# An antibody Fv against a bacterial PIN domain-containing protein

The target is a bacterial PIN domain-containing protein.

Target sequence: MFISKRFMKRKVYIETSVISYVTARPSKTILGAAHQQLTLAWWETRSQYDLVVSELVLRECGAGNPDAAKKRLTVLHDVPLILITEQALKIANSLIEKGIVLAKAAEDALHIAIATVHGVDYLLT

Starting Fv, with heavy (H:) and light (L:) chains each numbered sequentially: VH: EVKLQESGGGLVQPGGSLKLSCATSGFTVRDYYMYWVRQTPEKRLEWVAYIRDLVDETYYPDTVKGRFTISRDNAKNTLYLQMSRLKSEDTAMYYCARDWRYGAMGYWGQGTTVTVSS VL: DIVLTQSPSSLSASLGDTITITCHASQNTIFFFSWYQQKPGNIPKLLIYKVDKLATGVPSRFSGSGSGTGFTLTISSLQPEDIATYYCQQNTLYPSTFGGGTKLEIK

Structure prediction before any mutation:
């Protein structure tokens, strides 16, 4: 029997903060530990989704302490990369110009724009 | 100390091939975005290839796509640029570079000259 | 492709001056934006990353700024060792592109 209908997992854009929680040492604050535990619990279910990242995520993950950066990037080594496009830049700039995202949060506007252009189902932060 | 040193440049006829090497030390070449950038005789800087950290995903501008291949040998800690079907406009000083932070090229080699001439 | 247009293409200034070099992007390129210095006979050296952050060891008389499609490198208290060609670069939108350069001379 041949089934020709689409079986599509939900597509999730992974933002840098998720990877930071996944790879960090256990948090010493109550709020931080709770966030980290929720992120780790979700991370264990990731096979149910098609994960993607952008060059923005990879370059943010590569910054800072070299040992920590290597842990973050290693977690992402098999995750497909989506490129930043002209459309994504236009959307990000529009979000800032219209005051939907503050100019000081330009990275957040770009993450949202990249996820929007590539048609992801979720943006996980 | 981070060091990068290119080699393999030279004179080649149009249509020819060359393979450039970039010997690195002071870091693991696999762990960083690595770039090839060329500087033309007119002193213009042009990006010609990069390879993603940890994964052998490669990227090229349209001007060299299909003719140039960036690669690395992690055991030798060496970056390569294989160039084929060379044209006179490929004449330049070729630099390898390592990512610093946020897409900035913070470490550069000394360059190797490629001259494509009849 | 994002075209970066540097102004001026050359500049002559006196020691101690404050000078500005501008780079206009054909569309807003938000933050993988860098400035490089290339002294005569030398390789390029990173000055500024992420629009306005100084690279390690760069004197504080160098500063970067950017808004919309306009980006600026400012050099205050101009020194003799600042004789160089300066390049802007964006690495946000594939393919990465450079400006045409600004040659700075001391008169």
């Amino acid at each position: 029997m041949f089934i020709s209908k689409r079986f599509m997992k939900r597509k999730v854009y992974i933002e840098t903060s998720v990877i930071s929680y996944v790879t960090a040492r256990p948090s010493k604050t109550i709020l931080g530990a709770a966030h980290q535990q929720l992120t780790l619990a979700w991370w264990e279910t990731r096979s149910q989704y098609d994960l993607v990242v952008s060059e923005l995520v990879l370059r943010e993950c590569g910054a800072g302490n070299p040992d920590a950066a290597k842990k973050r990037l290693t977690v992402l080594h098999d995750v497909p990369l989506i490129l930043i496009t002209e459309q994504a830049l236009k959307i990000a700039n529009s979000l800032i110009e219209k005051g939907i995202v503050l100019a000081k949060a330009a990275e957040d506007a770009l993450h949202i724009a990249i996820a929007t252009v590539h048609g992801v189902d979720y943006l996980l932060t | 100390e981070v060091k990068l040193q290119e080699s393999g440049g030279g004179l080649v006829q149009p249509g020819g091939s060359l393979k450039l090497s970039c010997a690195t030390s002071g870091f693991t070449v696999r762990d960083y975005y690595m770039y090839w950038v060329r500087q033309t005789p007119e002193k213009r800087l042009e990006w010609v290839a990069y390879i993603r950290d940890l994964v052998d995903e490669t990227y090229y501008p349209d001007t060299v796509k299909g003719r140039f291949t960036i690669s690395r040998d992690n055991a030798k800690n060496t970056l390569y640029l294989q160039m084929s079907r060379l044209k006179s406009e490929d004449t330049a000083m070729y630099y390898c570079a390592r990512d610093w932070r946020y897409g900035a090229m913070g470490y550069w080699g000394q360059g190797t000259t490629v001259t494509v001439s009849s | 492709d994002i075209v970066l247009t540097q102004s001026p293409s050359s500049l002559s200034a006196s020691l101690g001056d404050t000078i500005t070099i501008t780079c206009h992007a054909s569309q807003n390129t938000i933050f993988f934006f860098s400035w490089y210095q290339q002294k005569p006979g030398n390789i390029p050296k990173l000055l500024i990353y992420k629009v306005d952050k100084l690279a390690t060891g760069v004197p504080s008389r160098f500063s970067g700024s950017g808004s919309g499609t306009g980006f600026t490198l400012t050099i205050s208290s101009l020194q003799p060792e600042d004789i160089a060609t300066y390049y802007c670069q964006q690495n946000t939108l594939y393919p990465s592109t450079f400006g045409g350069g600004t040659k700075l001379e001391i008169k």

All structures and binding effects described here are computed predictions, and none has been measured.

## The loops around target Glu55 and Arg59

The first variant combines H:Tyr50Phe, L:Asn91Leu and L:Leu93Met. H:Tyr50 hydrogen-bonds to the target's Glu55, the L:Asn91 backbone bonds to Arg59, and L:Leu93 rests against Thr85, Glu86 and Leu89. Once these mutations are made, the predicted interaction is undermined, so the starting design remains the parent sequence. Both light-chain replacements keep their partners, but phenylalanine lacks the hydroxyl that bonded to Glu55. That loss is a plausible cause, though it is not isolated.

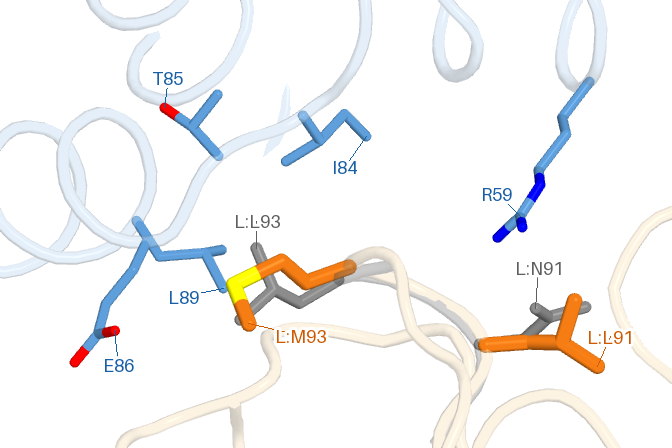
L:Leu93Met and L:Asn91Leu near Arg59, Thr85, Glu86 and Leu89, with old side chains gray, new ones orange and target residues blue. Throughout, dashed lines are the polar contacts of just the one model drawn; a bond that most other predictions lack is treated as absent in the text.

Next come H:Asp53Gln, H:Tyr102Asp and L:Tyr94Lys, whose original residues touch Leu73, Glu60 and Ala63, and Leu83, respectively. This variant is predicted to bind more tightly and becomes the parent sequence. H:Gln53 stays on Leu73, H:Asp102 only grazes Arg59, and L:Lys94 forms a salt bridge with Glu55. H:Tyr33 also comes to lie against Glu55 and Arg59. The new charge pair is an attractive explanation, but the mutations share the credit.

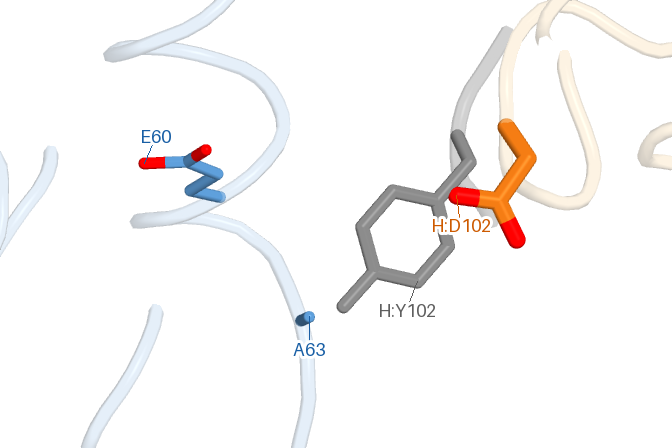
H:Tyr102Asp with target Glu60 and Ala63.

H:Gly103Leu adds a side chain in CDR-H3, where glycine just brushes Arg59. For this variant, predicted affinity declines, and glycine stays. The leucine reaches Glu55, so it may crowd a carboxylate that is better served by polar partners.

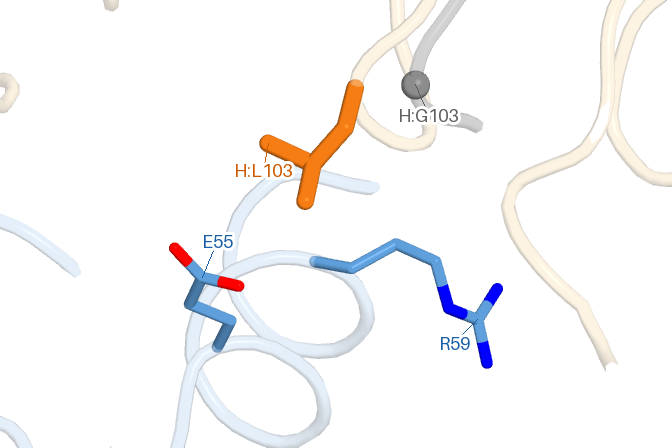
H:Gly103Leu with target Glu55 and Arg59.

H:Gly103Val tries a shorter, branched side chain at the same marginal contact with Arg59. Once it is made, the modelled interaction is essentially preserved, and the parent sequence stands. Valine also only skims Arg59, while H:Tyr33 loses touch with Glu55. It appears to be tolerated without adding anything useful.

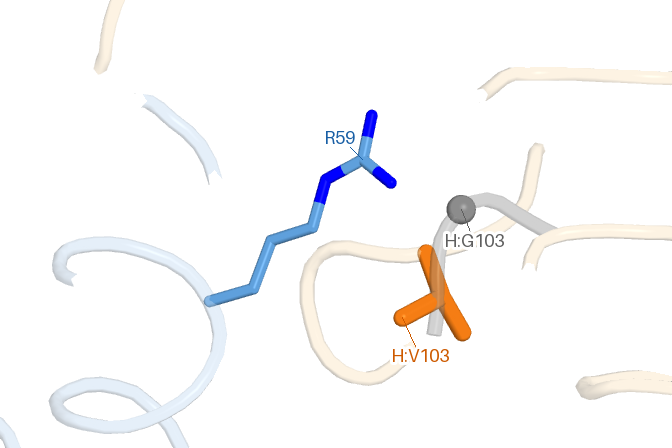
H:Gly103Val with target Arg59.

## The light-chain face and its neighbours

L:Ile30Leu alters a CDR-L1 residue that sits against the target's Leu89. The variant is predicted to bind more tightly, and the mutation is carried forward. Leucine keeps Leu89 and also reaches Leu110. The two isomers are similarly hydrophobic, so the gain probably comes from shape: branching farther from the backbone lets the side chain span these helical leucines.

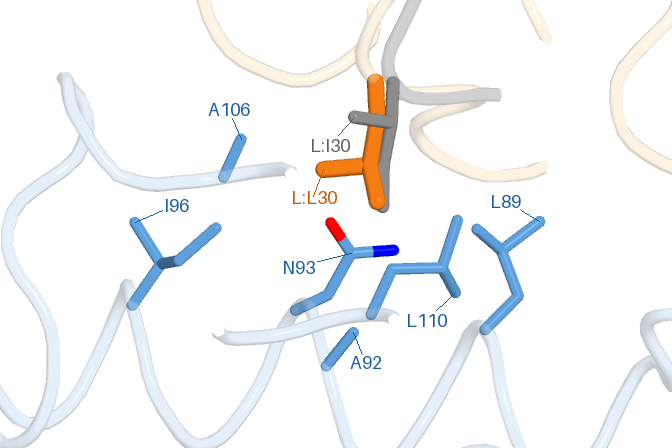
L:Ile30Leu with target Leu89, Ala92, Asn93, Ile96, Ala106 and Leu110.

Next door, L:Phe31Ile replaces a ring touching Leu56, Ala106, Glu107 and Leu110. For this variant, predicted affinity holds steady, and phenylalanine is retained. Isoleucine keeps only Glu107 and Leu110, but L:Leu30 picks up Asn93 and Ala106, perhaps making up the difference.

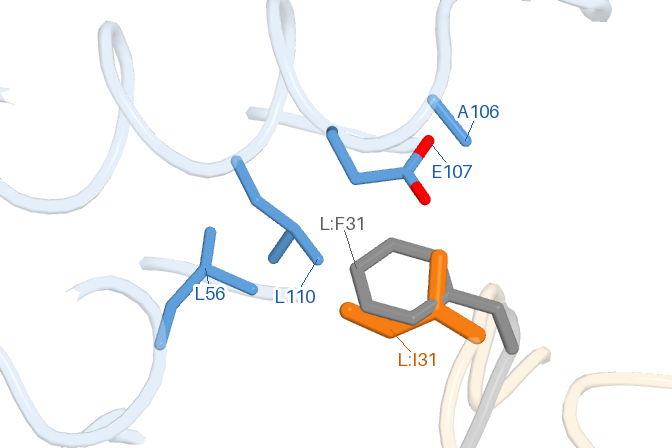
L:Phe31Ile with target Leu56, Ala106, Glu107 and Leu110.

The next variant joins H:Tyr33Leu, H:Tyr59Trp and L:Leu30Lys. The outgoing residues touch Glu55, Leu83, and Leu89 and Leu110, respectively. Once all are in place, the predicted interaction is about the same, and none is adopted. H:Leu33 leaves the target, and L:Lys30 gives up both leucines, while H:Trp59 covers Leu81 as well as Leu83. Gains and losses may cancel, so this does not show that each mutation is harmless alone.

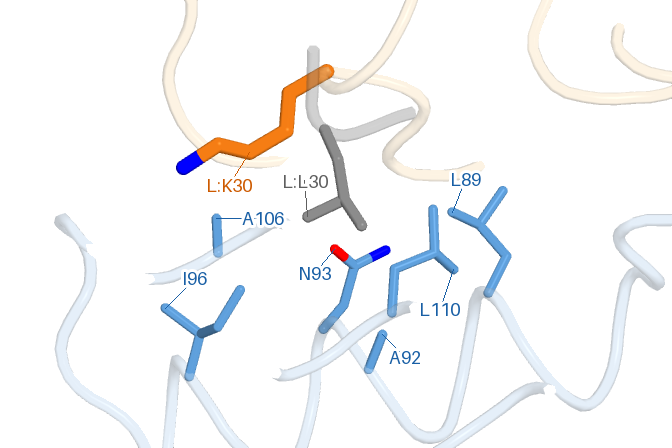
L:Leu30Lys with target Leu89, Ala92, Asn93, Ile96, Ala106 and Leu110.

H:Glu57Gly, L:Phe32Lys and L:Thr92Pro arrive together. H:Glu57 lightly touches Leu81, L:Phe32 lies against Leu56 and Arg59, and L:Thr92 meets Ile84 and Leu89. This variant is predicted to bind far more loosely and is discarded. Glycine leaves the target, lysine only grazes Leu56 and Glu107, and proline loses Ile84. The salt bridge from H:Asp31 to Lys70 also disappears. Placing a positive charge near Arg59 and constraining CDR-L3 with proline could both contribute, but their effects cannot be separated.

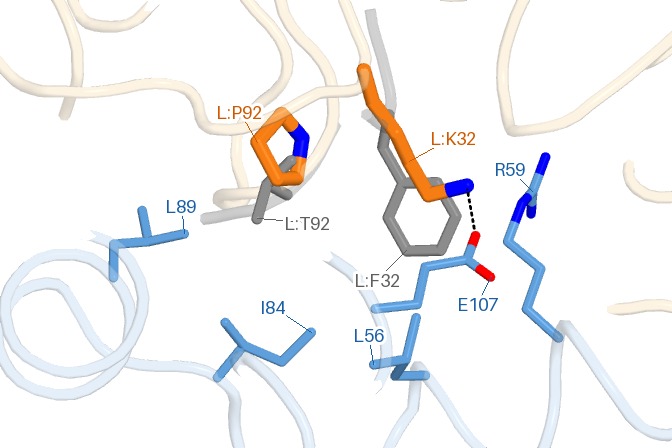
L:Thr92Pro and L:Phe32Lys with target Leu56, Arg59, Ile84, Leu89 and Glu107.

L:Asp52Ser changes a CDR-L2 residue with no lasting target contact. For this variant, predicted affinity holds steady, and the parent sequence is unchanged. Serine makes no contact either, which probably explains why removing the charge matters so little.

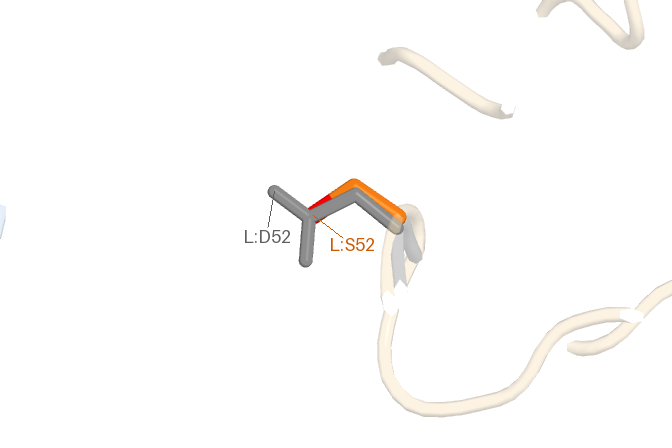
L:Asp52Ser, with no target residue close enough to draw.

## The heavy chain from target Glu55 to Leu81

H:Tyr33Ala removes a CDR-H1 ring that leans on Glu55. Once it is made, the predicted interaction is strengthened, and this variant becomes the parent sequence. Alanine has no steady target contact, but CDR-H2 gains hydrogen bonds to the target backbone: H:Arg52 to Leu76 and Val79, and H:Glu57 to Leu81. Less bulk may let that neighbouring loop settle closer. The earlier leucine at this position came with other mutations, so it offers no clean comparison.

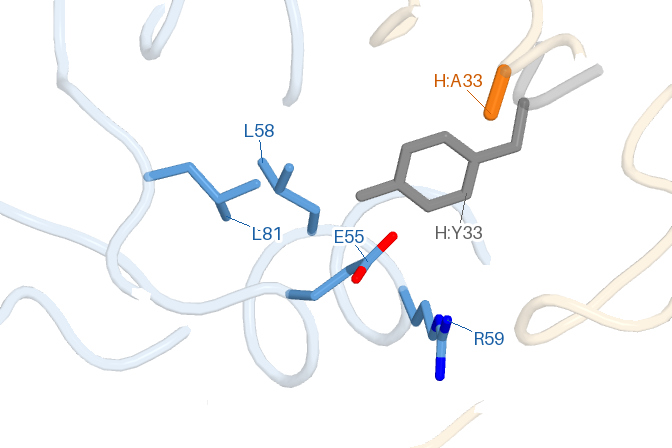
H:Tyr33Ala with target Glu55, Leu58, Arg59 and Leu81.

Within CDR-H2, H:Gln53Tyr enlarges a residue that only skims Leu58 and Leu73. The variant is predicted to bind more loosely, so glutamine stays. Tyrosine sits against both leucines and hydrogen-bonds to the Leu73 backbone. However, H:Leu54 loses Leu73, and H:Asp31 and H:Glu57 no longer nestle against Lys70 and Leu81. The ring seems to win its contacts at its neighbours' expense.

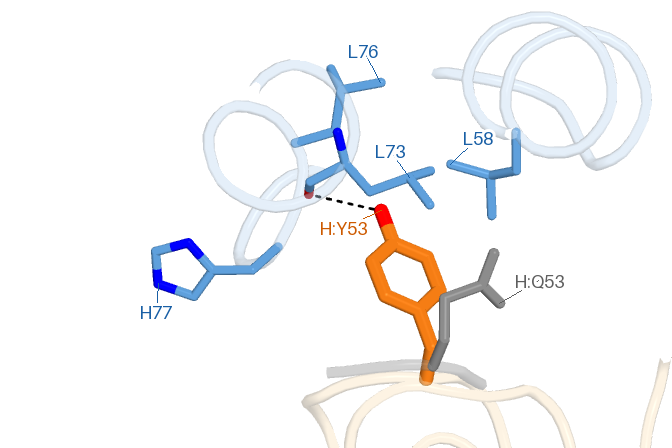
H:Gln53Tyr with target Leu58, Leu73, Leu76 and His77.

## Around target Arg59, Glu86 and Glu107

L:Phe31Ile is now tested in the updated parent sequence, where the ring touches Ala106, Glu107 and Leu110. For this variant, predicted affinity again holds steady, and phenylalanine remains. Isoleucine keeps the same partners, suggesting that a sizeable hydrophobic side chain is enough here, aromatic or not.

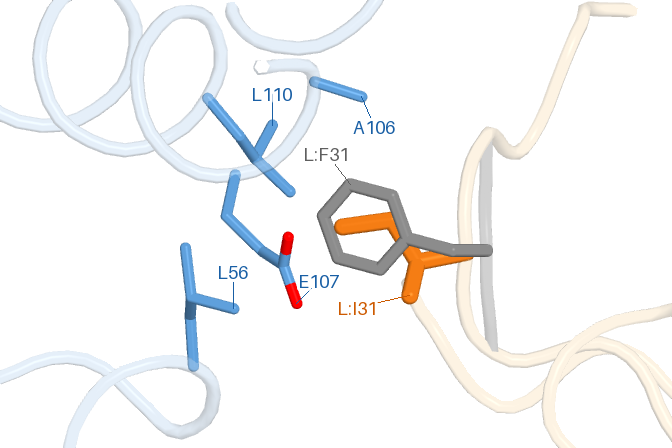
L:Phe31Ile with target Leu56, Ala106, Glu107 and Leu110.

H:Gly103Ala adds just a methyl group where glycine brushes Arg59. Once it is made, the predicted interaction is undermined, and the mutation is dropped. Alanine makes firmer contact with Arg59, but the hydrogen bond from H:Tyr50 to Glu55 is lost. Size alone cannot explain this, since the larger valine was tolerated, albeit in an earlier parent sequence.

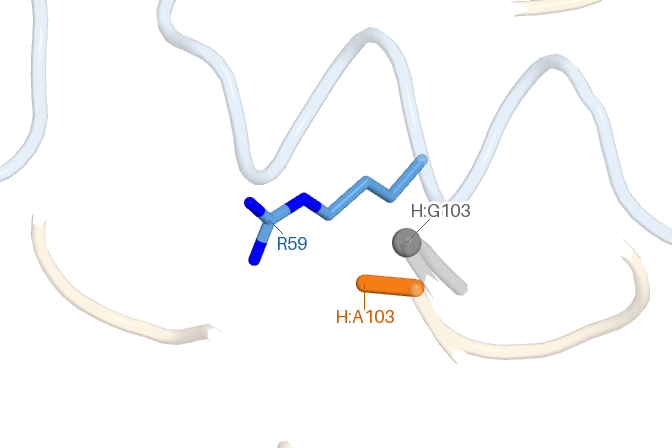
H:Gly103Ala with target Arg59.

L:Phe32Gln puts an amide in place of the ring lying against Leu56 and Arg59. This variant is predicted to bind more loosely and is not kept. Glutamine touches Arg59 and hydrogen-bonds to it, but loses Leu56. An exposed hydrogen bond competes with water and probably cannot repay the lost hydrophobic contact.

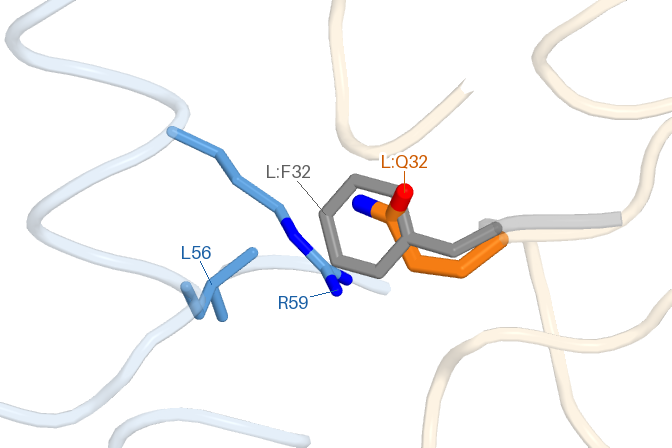
L:Phe32Gln with target Leu56 and Arg59.

L:Phe32Ser swaps the same ring, again on Leu56 and Arg59, for a much smaller polar group. For this variant, predicted affinity declines, so phenylalanine stays. Serine also hydrogen-bonds to Arg59 and leaves Leu56 behind. Together, the glutamine and serine variants suggest that this site needs a broad nonpolar surface.

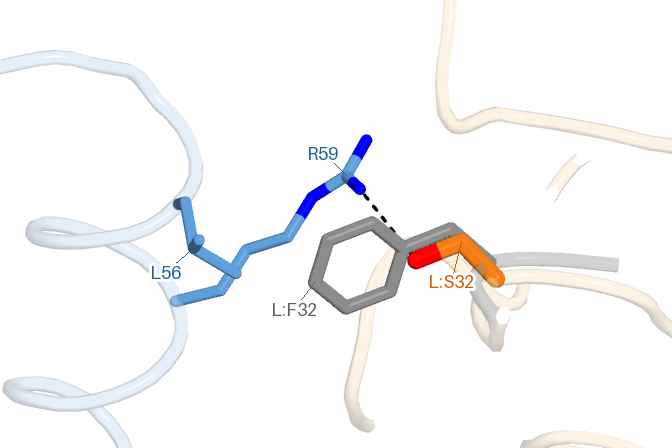
L:Phe32Ser with target Leu56 and Arg59.

L:Asn91Asp introduces a negative charge at the CDR-L3 residue whose backbone bonds to Arg59. Once it is made, the predicted interaction is undermined, and asparagine is retained. Aspartate keeps the backbone bond and adds a salt bridge to Arg59, but it also sits close to Glu55. Repulsion there may outweigh the attraction, and H:Glu57 loses its hold on Leu81 as well.

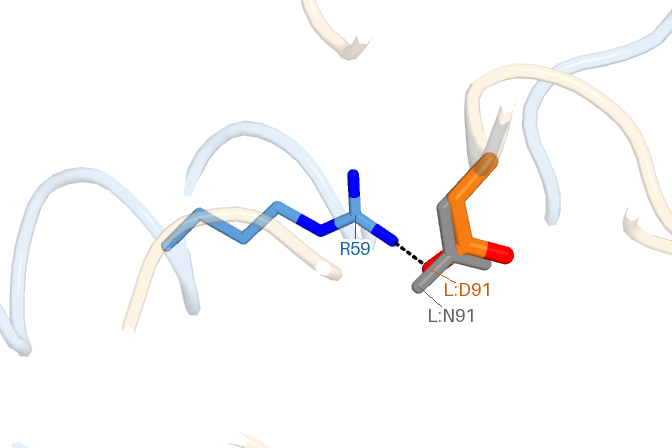
L:Asn91Asp with target Arg59.

Another variant combines H:Tyr59Asn, L:Phe31Pro and L:Leu93His. H:Tyr59 bonds to the Leu81 backbone and covers Leu81 and Leu83, L:Phe31 touches Ala106, Glu107 and Leu110, and L:Leu93 spans Ile84 to Glu86 plus Leu89. It is predicted to bind more loosely and is set aside. Asparagine only grazes Leu83, proline keeps just Glu107, and histidine bonds to the Ile84 backbone but loses Leu89. Each gives up hydrophobic contact, a likely shared cause, though none can be blamed individually.

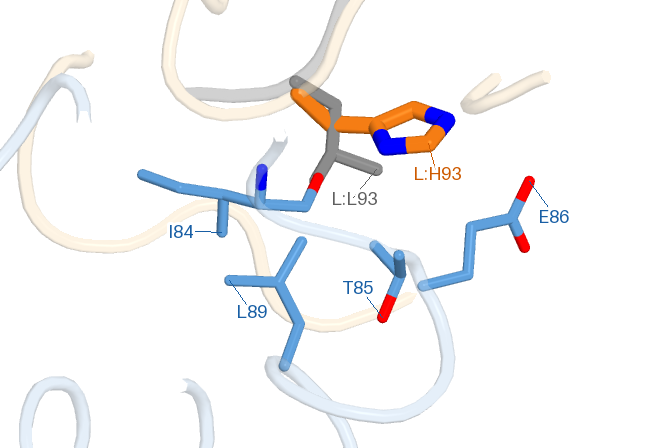
L:Leu93His with target Ile84, Thr85, Glu86 and Leu89.

## The whole interface

The best design carries H:Tyr33Ala, H:Asp53Gln, H:Tyr102Asp, L:Ile30Leu and L:Tyr94Lys. It is predicted to bind far better than the starting design, with moderate confidence in the modelled interface.

Final sequence: VH: EVKLQESGGGLVQPGGSLKLSCATSGFTVRDYAMYWVRQTPEKRLEWVAYIRQLVDETYYPDTVKGRFTISRDNAKNTLYLQMSRLKSEDTAMYYCARDWRDGAMGYWGQGTTVTVSS VL: DIVLTQSPSSLSASLGDTITITCHASQNTLFFFSWYQQKPGNIPKLLIYKVDKLATGVPSRFSGSGSGTGFTLTISSLQPEDIATYYCQQNTLKPSTFGGGTKLEIK

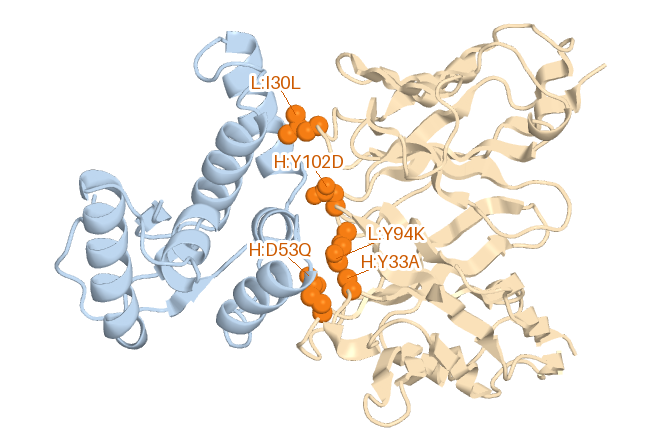
The final complex, with the target pale blue, the binder pale orange and side chains that differ from the start as orange spheres.

The predictions favor hydrophobic cover for the target's leucines: L:Leu30 on Leu89 and Leu110, phenylalanine or isoleucine at L:31 on Leu110, and L:Phe32 on Leu56 and Arg59. L:Leu93 on Leu89, H:Tyr59 on Leu81 and Leu83, and H:Leu54 on Leu73 extend that cover, although none was tested alone.

The favored design also gives the target's charges suitable partners. Glu55 meets L:Lys94 and the hydroxyl of H:Tyr50, Lys70 meets H:Asp31, and Glu107 meets L:Lys50. CDR-H2 bonds to the target backbone at Leu76, Val79 and Leu81, apparently helped by a small residue at H:33.

The predictions argue against glutamine or serine at L:32, aspartate at L:91 beside Glu55, and tyrosine at H:53. At H:103, nothing tried improves on glycine. An added contact seems to help only when the surrounding ones survive it.